# Changing a nanobody against a Fusobacterium DUF1018 protein

The target is a DUF1018 domain-containing protein from Fusobacterium: MEKIKNGQIKYIHILKNKLNLKDEDYRNLLESKFNKKTSKDLSSKQAEILIKILERLIDNYATEKQKNKLNSLYRKVYKEKDKKEFIEEYLGKGKTENNMNIQECSKLIYILEEIVEWQEKKFGGNNE

The starting binder is a nanobody, numbered sequentially rather than by an antibody scheme: EVQLVESGGGLVQPGRSLTLSCAASGFRVRFYALGWYRQAPGKQRELVAAIGPDRTDYADSVKGRFTISRDNAKNSIYLQMNSLRPEDTALYYCALFQPGRPLFTIENVKYWGQGTQVTVSS

Backbone model:
């Protein structure tokens, strides 16, 4: 089985940087998919698979517009900036604003929009 | 594993007060909507009070007498019941609502506690 090529190593590095993956997340990906500790231990075929996985992740990451909306809604509901615990509560340990996908961010936005609607409209403040 | 454990029920005289507690585990109460429901014999289960991140709501029959609150450090919610009446006699349930759904319908309760009995009698 042919070992990873230098061109694959360079391209994987570019994709990692675009994704801004934490080292722990990247190591978990390698271990779960390939049972390897470093990409340098991959075969050329495994590296092709890894490249496709990383390219899919780039295409699926939450947009800056979504993240801005998430931040605005979170501050409105919880009156604070730090949403780490909120994200992990709903998406699971290890999920962050920087590694969530479009669908996950849309879920959080929807949850927060429902809370805002409930708290502003249905309770009406004073029950007059 | 999500658990809701109610406590504080009992037999009390009319006009007295009682505090119900609901200890939650498996989730952080600060990020969810929760509520108290009650069910008297022969009646439908009804919402008594609800609490979200920034607001509370009450059934008309208990407004001014009951207060729902949350303690994030103890991961618990409470129902302070003042000026108790015989018609408040019921099995009281803590409820966790389904996130991202219209809140405060019984169909959107994701988890129920086992209930604690409140009996208001002379």
């Amino acid at each position: 089985m042919e070992k990873i090529k230098n061109g694959q190593i360079k391209y994987i590095h570019i994709l990692k940087n675009k994704l801004n993956l934490k080292d722990e997340d990247y190591r978990n990906l390698l271990e779960s998919k390939f049972n390897k500790k470093t990409s340098k231990d991959l075969s050329s075929k495994q590296a092709e698979i890894l490249i496709k996985i990383l390219e899919r992740l780039i295409d699926n990451y939450a947009t800056e517009k979504q993240k801005n909306k998430l931040n605005s809604l979170y501050r409105k509901v919880y009156k604070e900036k730090d949403k780490k615990e909120f994200i992990e509560e709903y998406l699971g340990k290890g999920k962050t604003e920087n590694n969530m996908n479009i669908q996950e961010c849309s879920k959080l936005i929807y949850i927060l929009e429902e809370i805002v609607e409930w708290q502003e409209k249905k309770f009406g403040g004073n029950n007059e | 594993e999500v658990q809701l454990v109610e406590s504080g029920g009992g037999l009390v005289q009319p006009g007295r007060s009682l505090t119900l507690s609901c200890a939650a585990s498996g989730f952080r109460v600060r990020f969810y909507a929760l509520g108290w429901y009650r069910q008297a014999p022969g009646k439908q289960r009804e919402l008594v009070a609800a609490i979200g991140p920034d607001r509370t709501d009450y059934a008309d029959s208990v407004k001014g007498r009951f207060t729902i609150s949350r303690d994030n450090a103890k991961n618990s919610i409470y129902l302070q019941m003042n000026s108790l009446r015989p018609e408040d006699t019921a099995l009281y349930y803590c409820a966790l609502f389904q996130p991202g759904r219209p809140l405060f319908t019984i169909e959107n309760v994701k988890y129920w506690g086992q209930g604690t009995q409140v009996t208001v009698s002379s």

All structures and binding outcomes here are computer predictions, not measurements.

## R101K

Modelling R101K in CDR3 suggests better binding to the target. Arginine and lysine both only graze target E114, so the site itself does not explain the gain. Elsewhere, binder L103 adds packing against target I115, and binder R30 trades salt bridges with target E80 and E85 for one with D82. This mutant becomes the template, the design on which further changes are made.

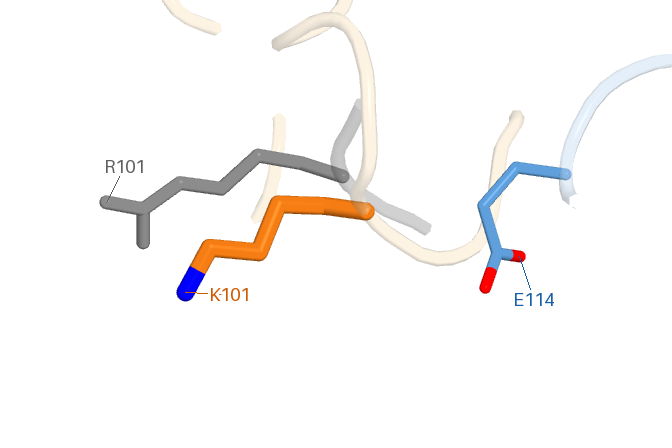
Binder R101K beside target E114, with the old side chain gray, the new one orange and the target blue. Here and below, any dashes link polar atoms that lie close in one sampled model; the text goes by what most predictions agree on, which may be fewer bonds.

## Y32N and F104G

If you make Y32N in CDR1 and F104G in CDR3, predicted binding falls sharply. The tyrosine lies against target E89 and Y90 and hydrogen-bonds to E89, whereas asparagine offers only a hydrogen bond to Y90. Glycine gives up the phenylalanine's packing against target W118. Either lost ring could be responsible, and the template stands.

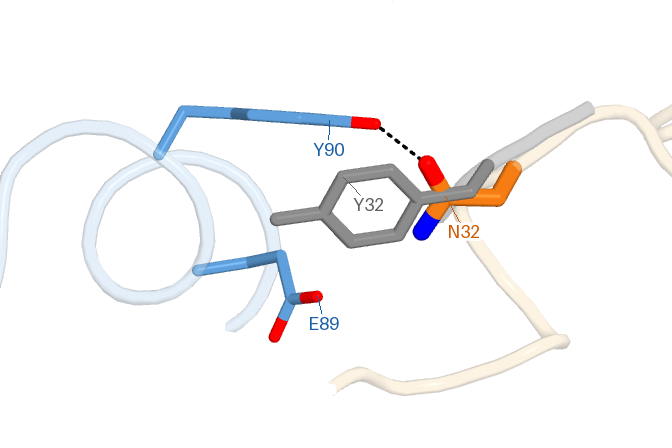
Binder Y32N beside target E89 and Y90.

## D54I and R55L

The CDR2 mutant D54I/R55L is predicted to keep about the strength of the template. Hydrogen bonds to target Q119 and K121 give way to packing: isoleucine against V77 and Q119, leucine against W118, Q119 and K122. Binder D57 also gains a salt bridge to target K122. Gains and losses may cancel, and neither change is kept.

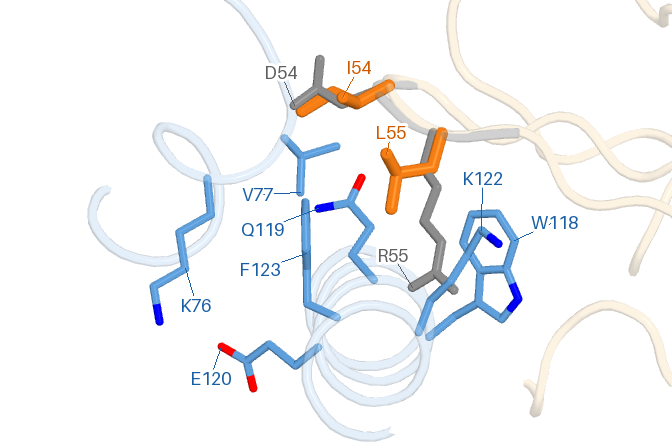
Binder D54I and R55L with target V77, W118, Q119 and K122.

## R28T and T105I

Modelling R28T in CDR1 with T105I in CDR3 suggests better binding. Threonine keeps the backbone hydrogen bond to target E89 and replaces arginine's salt bridge with a hydrogen bond, so a short polar side chain appears sufficient. Binder position 105 has no stable target contact before or after, while binder R30 switches from target D82 to E80. Credit cannot be divided, and both changes enter the template.

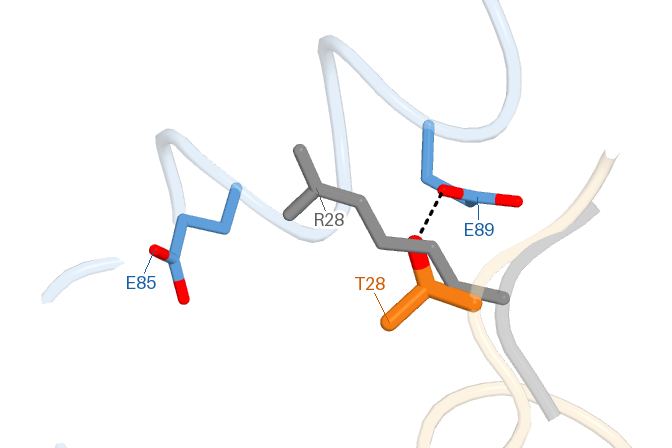
Binder R28T beside target E85 and E89.

## F31V and Y32R

With F31V and Y32R in CDR1, predicted binding drops steeply. Valine still touches target Y78, E85, F86 and E89, but the backbone hydrogen bond to Y90 is lost. Arginine forms a salt bridge to target E89 and a hydrogen bond to Y90. These bonds apparently cannot make up for removing the broad aromatic surfaces, and the template is retained.

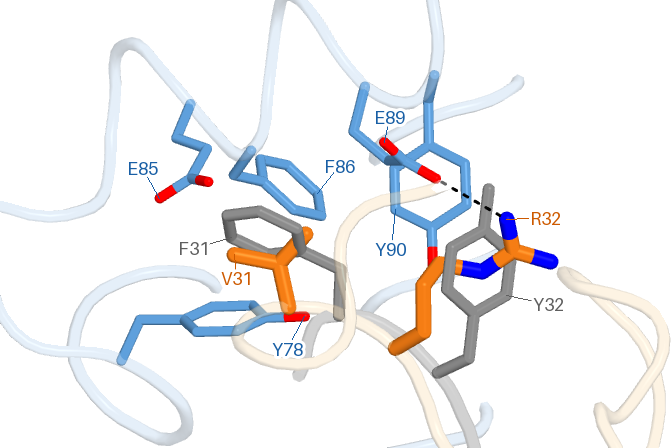
Binder F31V and Y32R with target Y78, E85, F86, E89 and Y90.

## F31Y, D57T and L103R

The interaction made by the F31Y/D57T/L103R mutant, altered in every CDR, is predicted to be far weaker than the template's. The mutant cannot be placed reliably, so its contacts are unknown. In the template, binder F31 lies against target Y78 and F86, binder L103 meets target I115 and W118, and binder D57 only brushes W118. Adding a hydroxyl or a charge at the hydrophobic sites may be costly. The changes are dropped.

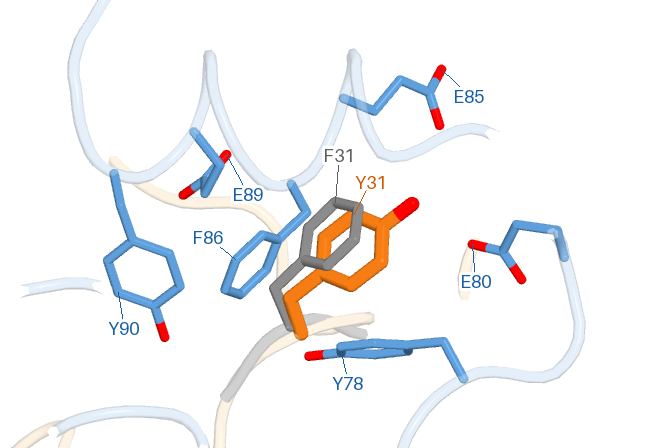
Binder F31Y, laid onto the template's pose, with target Y78, E85, F86, E89 and Y90.

## R30N and P99M

Modelling R30N in CDR1 with P99M in CDR3 suggests poorer binding. Neutral asparagine loses arginine's salt bridges to target E80 and E85 and scarcely reaches Y78. Methionine keeps proline's packing against target Y90 and I111 and adds I115. The lost charge, or a loop loosened without proline, may outweigh that addition. The template stands.

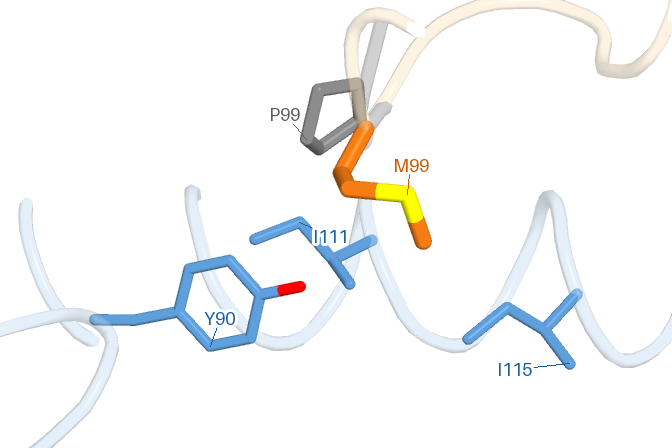
Binder P99M with target Y90, I111 and I115.

## R55W and G100V

If you make R55W in CDR2 and G100V in CDR3, predicted binding goes far down. Tryptophan rests against target Q119 and F123 but loses arginine's hydrogen bonds to the backbone of W118, Q119 and K121. Valine, like glycine, touches the target only lightly. The nanobody shifts, and binder P99 leaves target Y90, perhaps because added bulk at either site fits poorly. Neither change is kept.

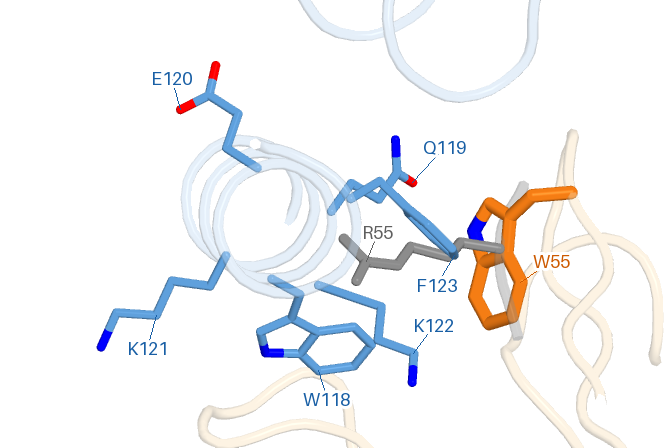
Binder R55W with target W118, Q119, K121 and F123.

## Y32K, D57I and F104Y

The Y32K/D57I/F104Y mutant is predicted to bind far more weakly than the template, and no dependable structure of its complex emerges. The changes remove the CDR1 ring that meets target E89 and Y90, replace a lightly engaged CDR2 aspartate, and add a hydroxyl to the CDR3 ring that meets target W118. The aromatic sites are plausible causes, though neither is isolated. The template is retained.

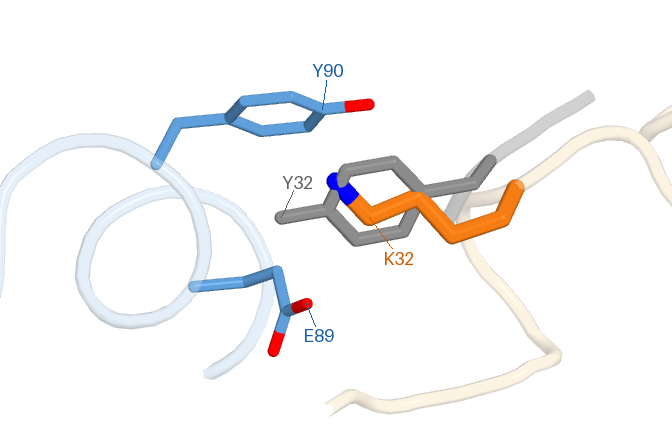
Binder Y32K, laid onto the template's pose, beside target E89 and Y90.

## R30K, G52V and R55I

Modelling R30K in CDR1 with G52V and R55I in CDR2 suggests better binding. Lysine keeps the salt bridge to target E80, loses that to E85 and contacts Y78. Where glycine hardly reaches target W118, valine packs against I115 and W118, plausibly filling empty space, and makes a backbone hydrogen bond to Q119. Isoleucine gives up arginine's hydrogen bonds but reaches target F123, and binder D57 gains a salt bridge to target K122. All three changes enter the template.

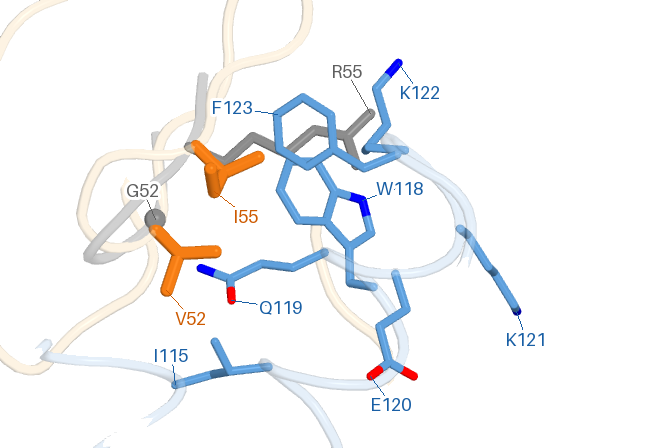
Binder G52V and R55I with target I115, W118, Q119 and F123.

## K30R and P53A

If you make K30R in CDR1 and P53A in CDR2, predicted binding stays about the same. Arginine regains the salt bridge to target E85 but loses lysine's contacts with Y78. Alanine keeps proline's packing against target Y78 but not V77. The exchange appears roughly even, and the template is unchanged.

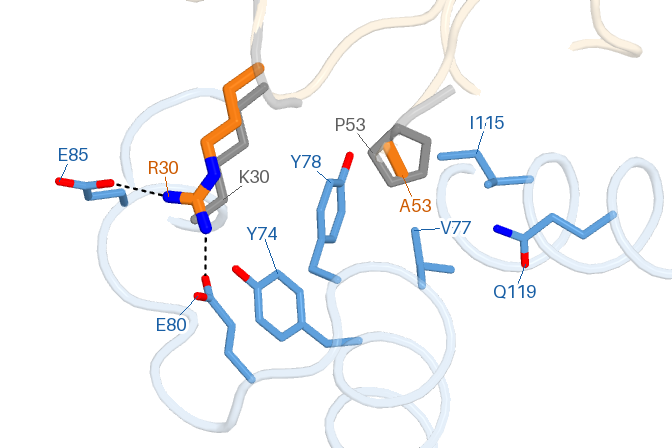
Binder K30R and P53A with target V77, Y78, E80 and E85.

## F104W

The interaction made by the CDR3 mutant F104W is predicted to lose strength against the template. Either ring packs against target W118, but with tryptophan, binder I55 loses target F123 and binder D57 loses its salt bridge to target K122. The larger ring may disturb these neighbouring contacts. Phenylalanine stays.

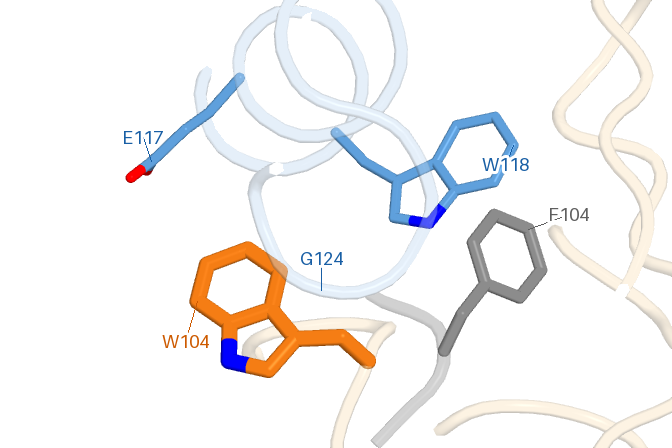
Binder F104W, with the template laid onto the mutant's pose, beside target E117, W118 and G124.

## P53A and I55R

Modelling P53A and I55R in CDR2 suggests better binding. Both positions keep their packing partners: target V77 and Y78 for alanine, and target W118, Q119 and F123 for arginine. Between them, binder D54 gains a salt bridge to target K79, perhaps through a small adjustment of the loop. P53A brings no predicted gain alongside K30R, so any benefit from it may depend on context. Both changes enter the template.

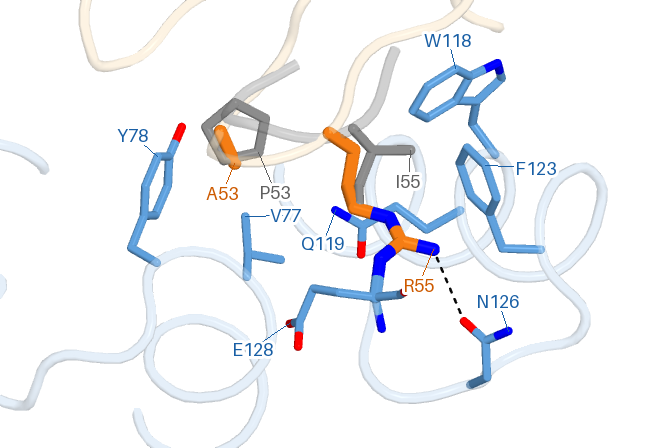
Binder P53A and I55R with target V77, Y78, W118, Q119 and F123.

## T28Y and F31I

With T28Y and F31I in CDR1, predicted binding falls sharply. Tyrosine reaches target E85 but keeps only the backbone hydrogen bond to E89. Isoleucine packs against target Y78, F86, E89 and Y90, and binder K30 moves from target E80 to D82. Contacts remain plentiful and do not readily explain the loss, although a branched side chain may fit less well than a flat ring. The changes are dropped.

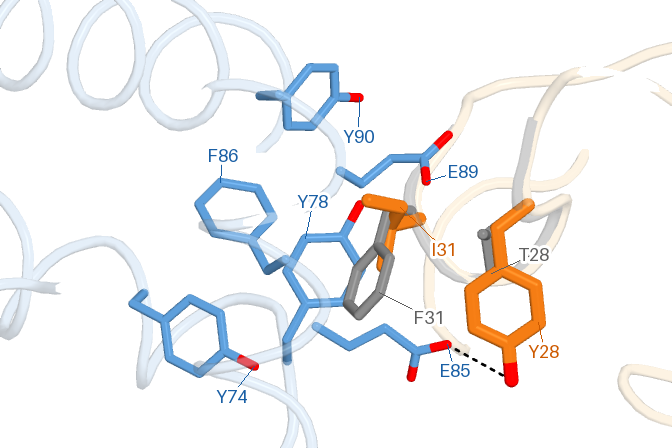
Binder T28Y and F31I with target Y78, E85, F86, E89 and Y90.

## P102H

The CDR3 mutant P102H is expected to bind about as strongly as the template. Proline and histidine each just skim target E114, which fits a position at the edge of the interface. Proline stays.

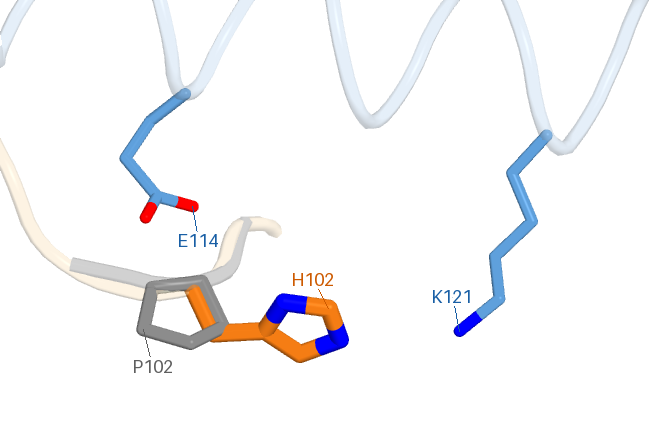
Binder P102H with target E114 and K121.

## D54G, R55G and K101A

Modelling D54G and R55G in CDR2 with K101A in CDR3 suggests essentially unchanged binding. The glycines give up the salt bridge to target K79 and most packing against W118, Q119 and F123, while alanine, like lysine, only grazes E114. Binder A53 gains a backbone hydrogen bond to target Q119, which may compensate, or the lost contacts may contribute little. The template stands.

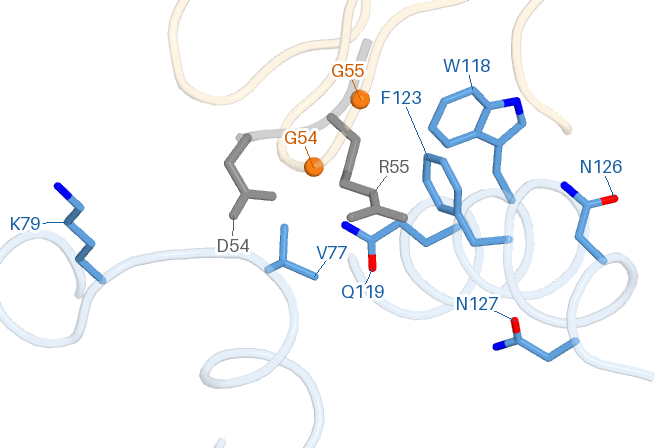
Binder D54G and R55G with target K79, W118, Q119 and F123.

## The resulting design

The best design is the template established by P53A and I55R. It differs from the starting nanobody by R28T, R30K, G52V, P53A, R101K and T105I, and is predicted to bind far better.

Its sequence is: EVQLVESGGGLVQPGRSLTLSCAASGFTVKFYALGWYRQAPGKQRELVAAIVADRTDYADSVKGRFTISRDNAKNSIYLQMNSLRPEDTALYYCALFQPGKPLFIIENVKYWGQGTQVTVSS

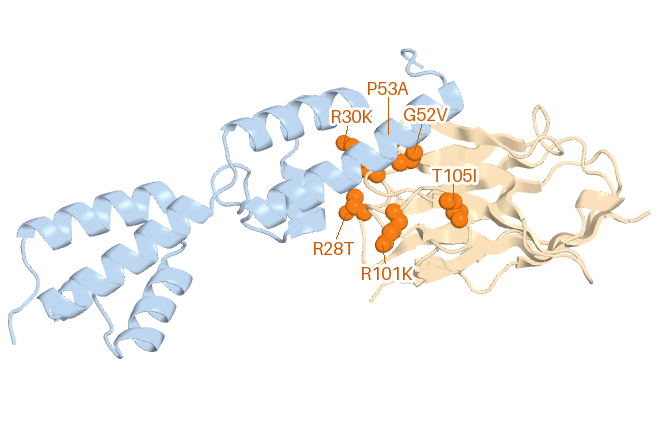
The final complex, with the target pale blue, the binder pale orange and side chains that differ from the start as orange spheres.

## What this target wants from a binder

In CDR1, the predictions favor aromatic rings, binder F31 and Y32, against target Y78, F86, E89 and Y90. Every mutant replacing either fares far worse, although each carries other changes too. Nearby, they favor lysine or arginine at binder position 30, facing target E80, and accept a small hydrogen-bonding threonine at binder position 28.

Around target I115 and W118, the predictions favor hydrophobic side chains of fitting size: binder V52, L103 and F104, with binder P99 against neighbouring target Y90 and I111. Binder D57 supplies a negative charge opposite target K122. Binder positions 54, 55, 101 and 102 appear more tolerant, even where they make visible contacts.

The predictions argue against enlarging binder F104 to tryptophan. Less directly, since the evidence comes from combined changes, they also argue against removing that ring, replacing the CDR1 rings, neutralizing position 30, putting a charge at position 103, or adding bulk at positions 55 and 100 together.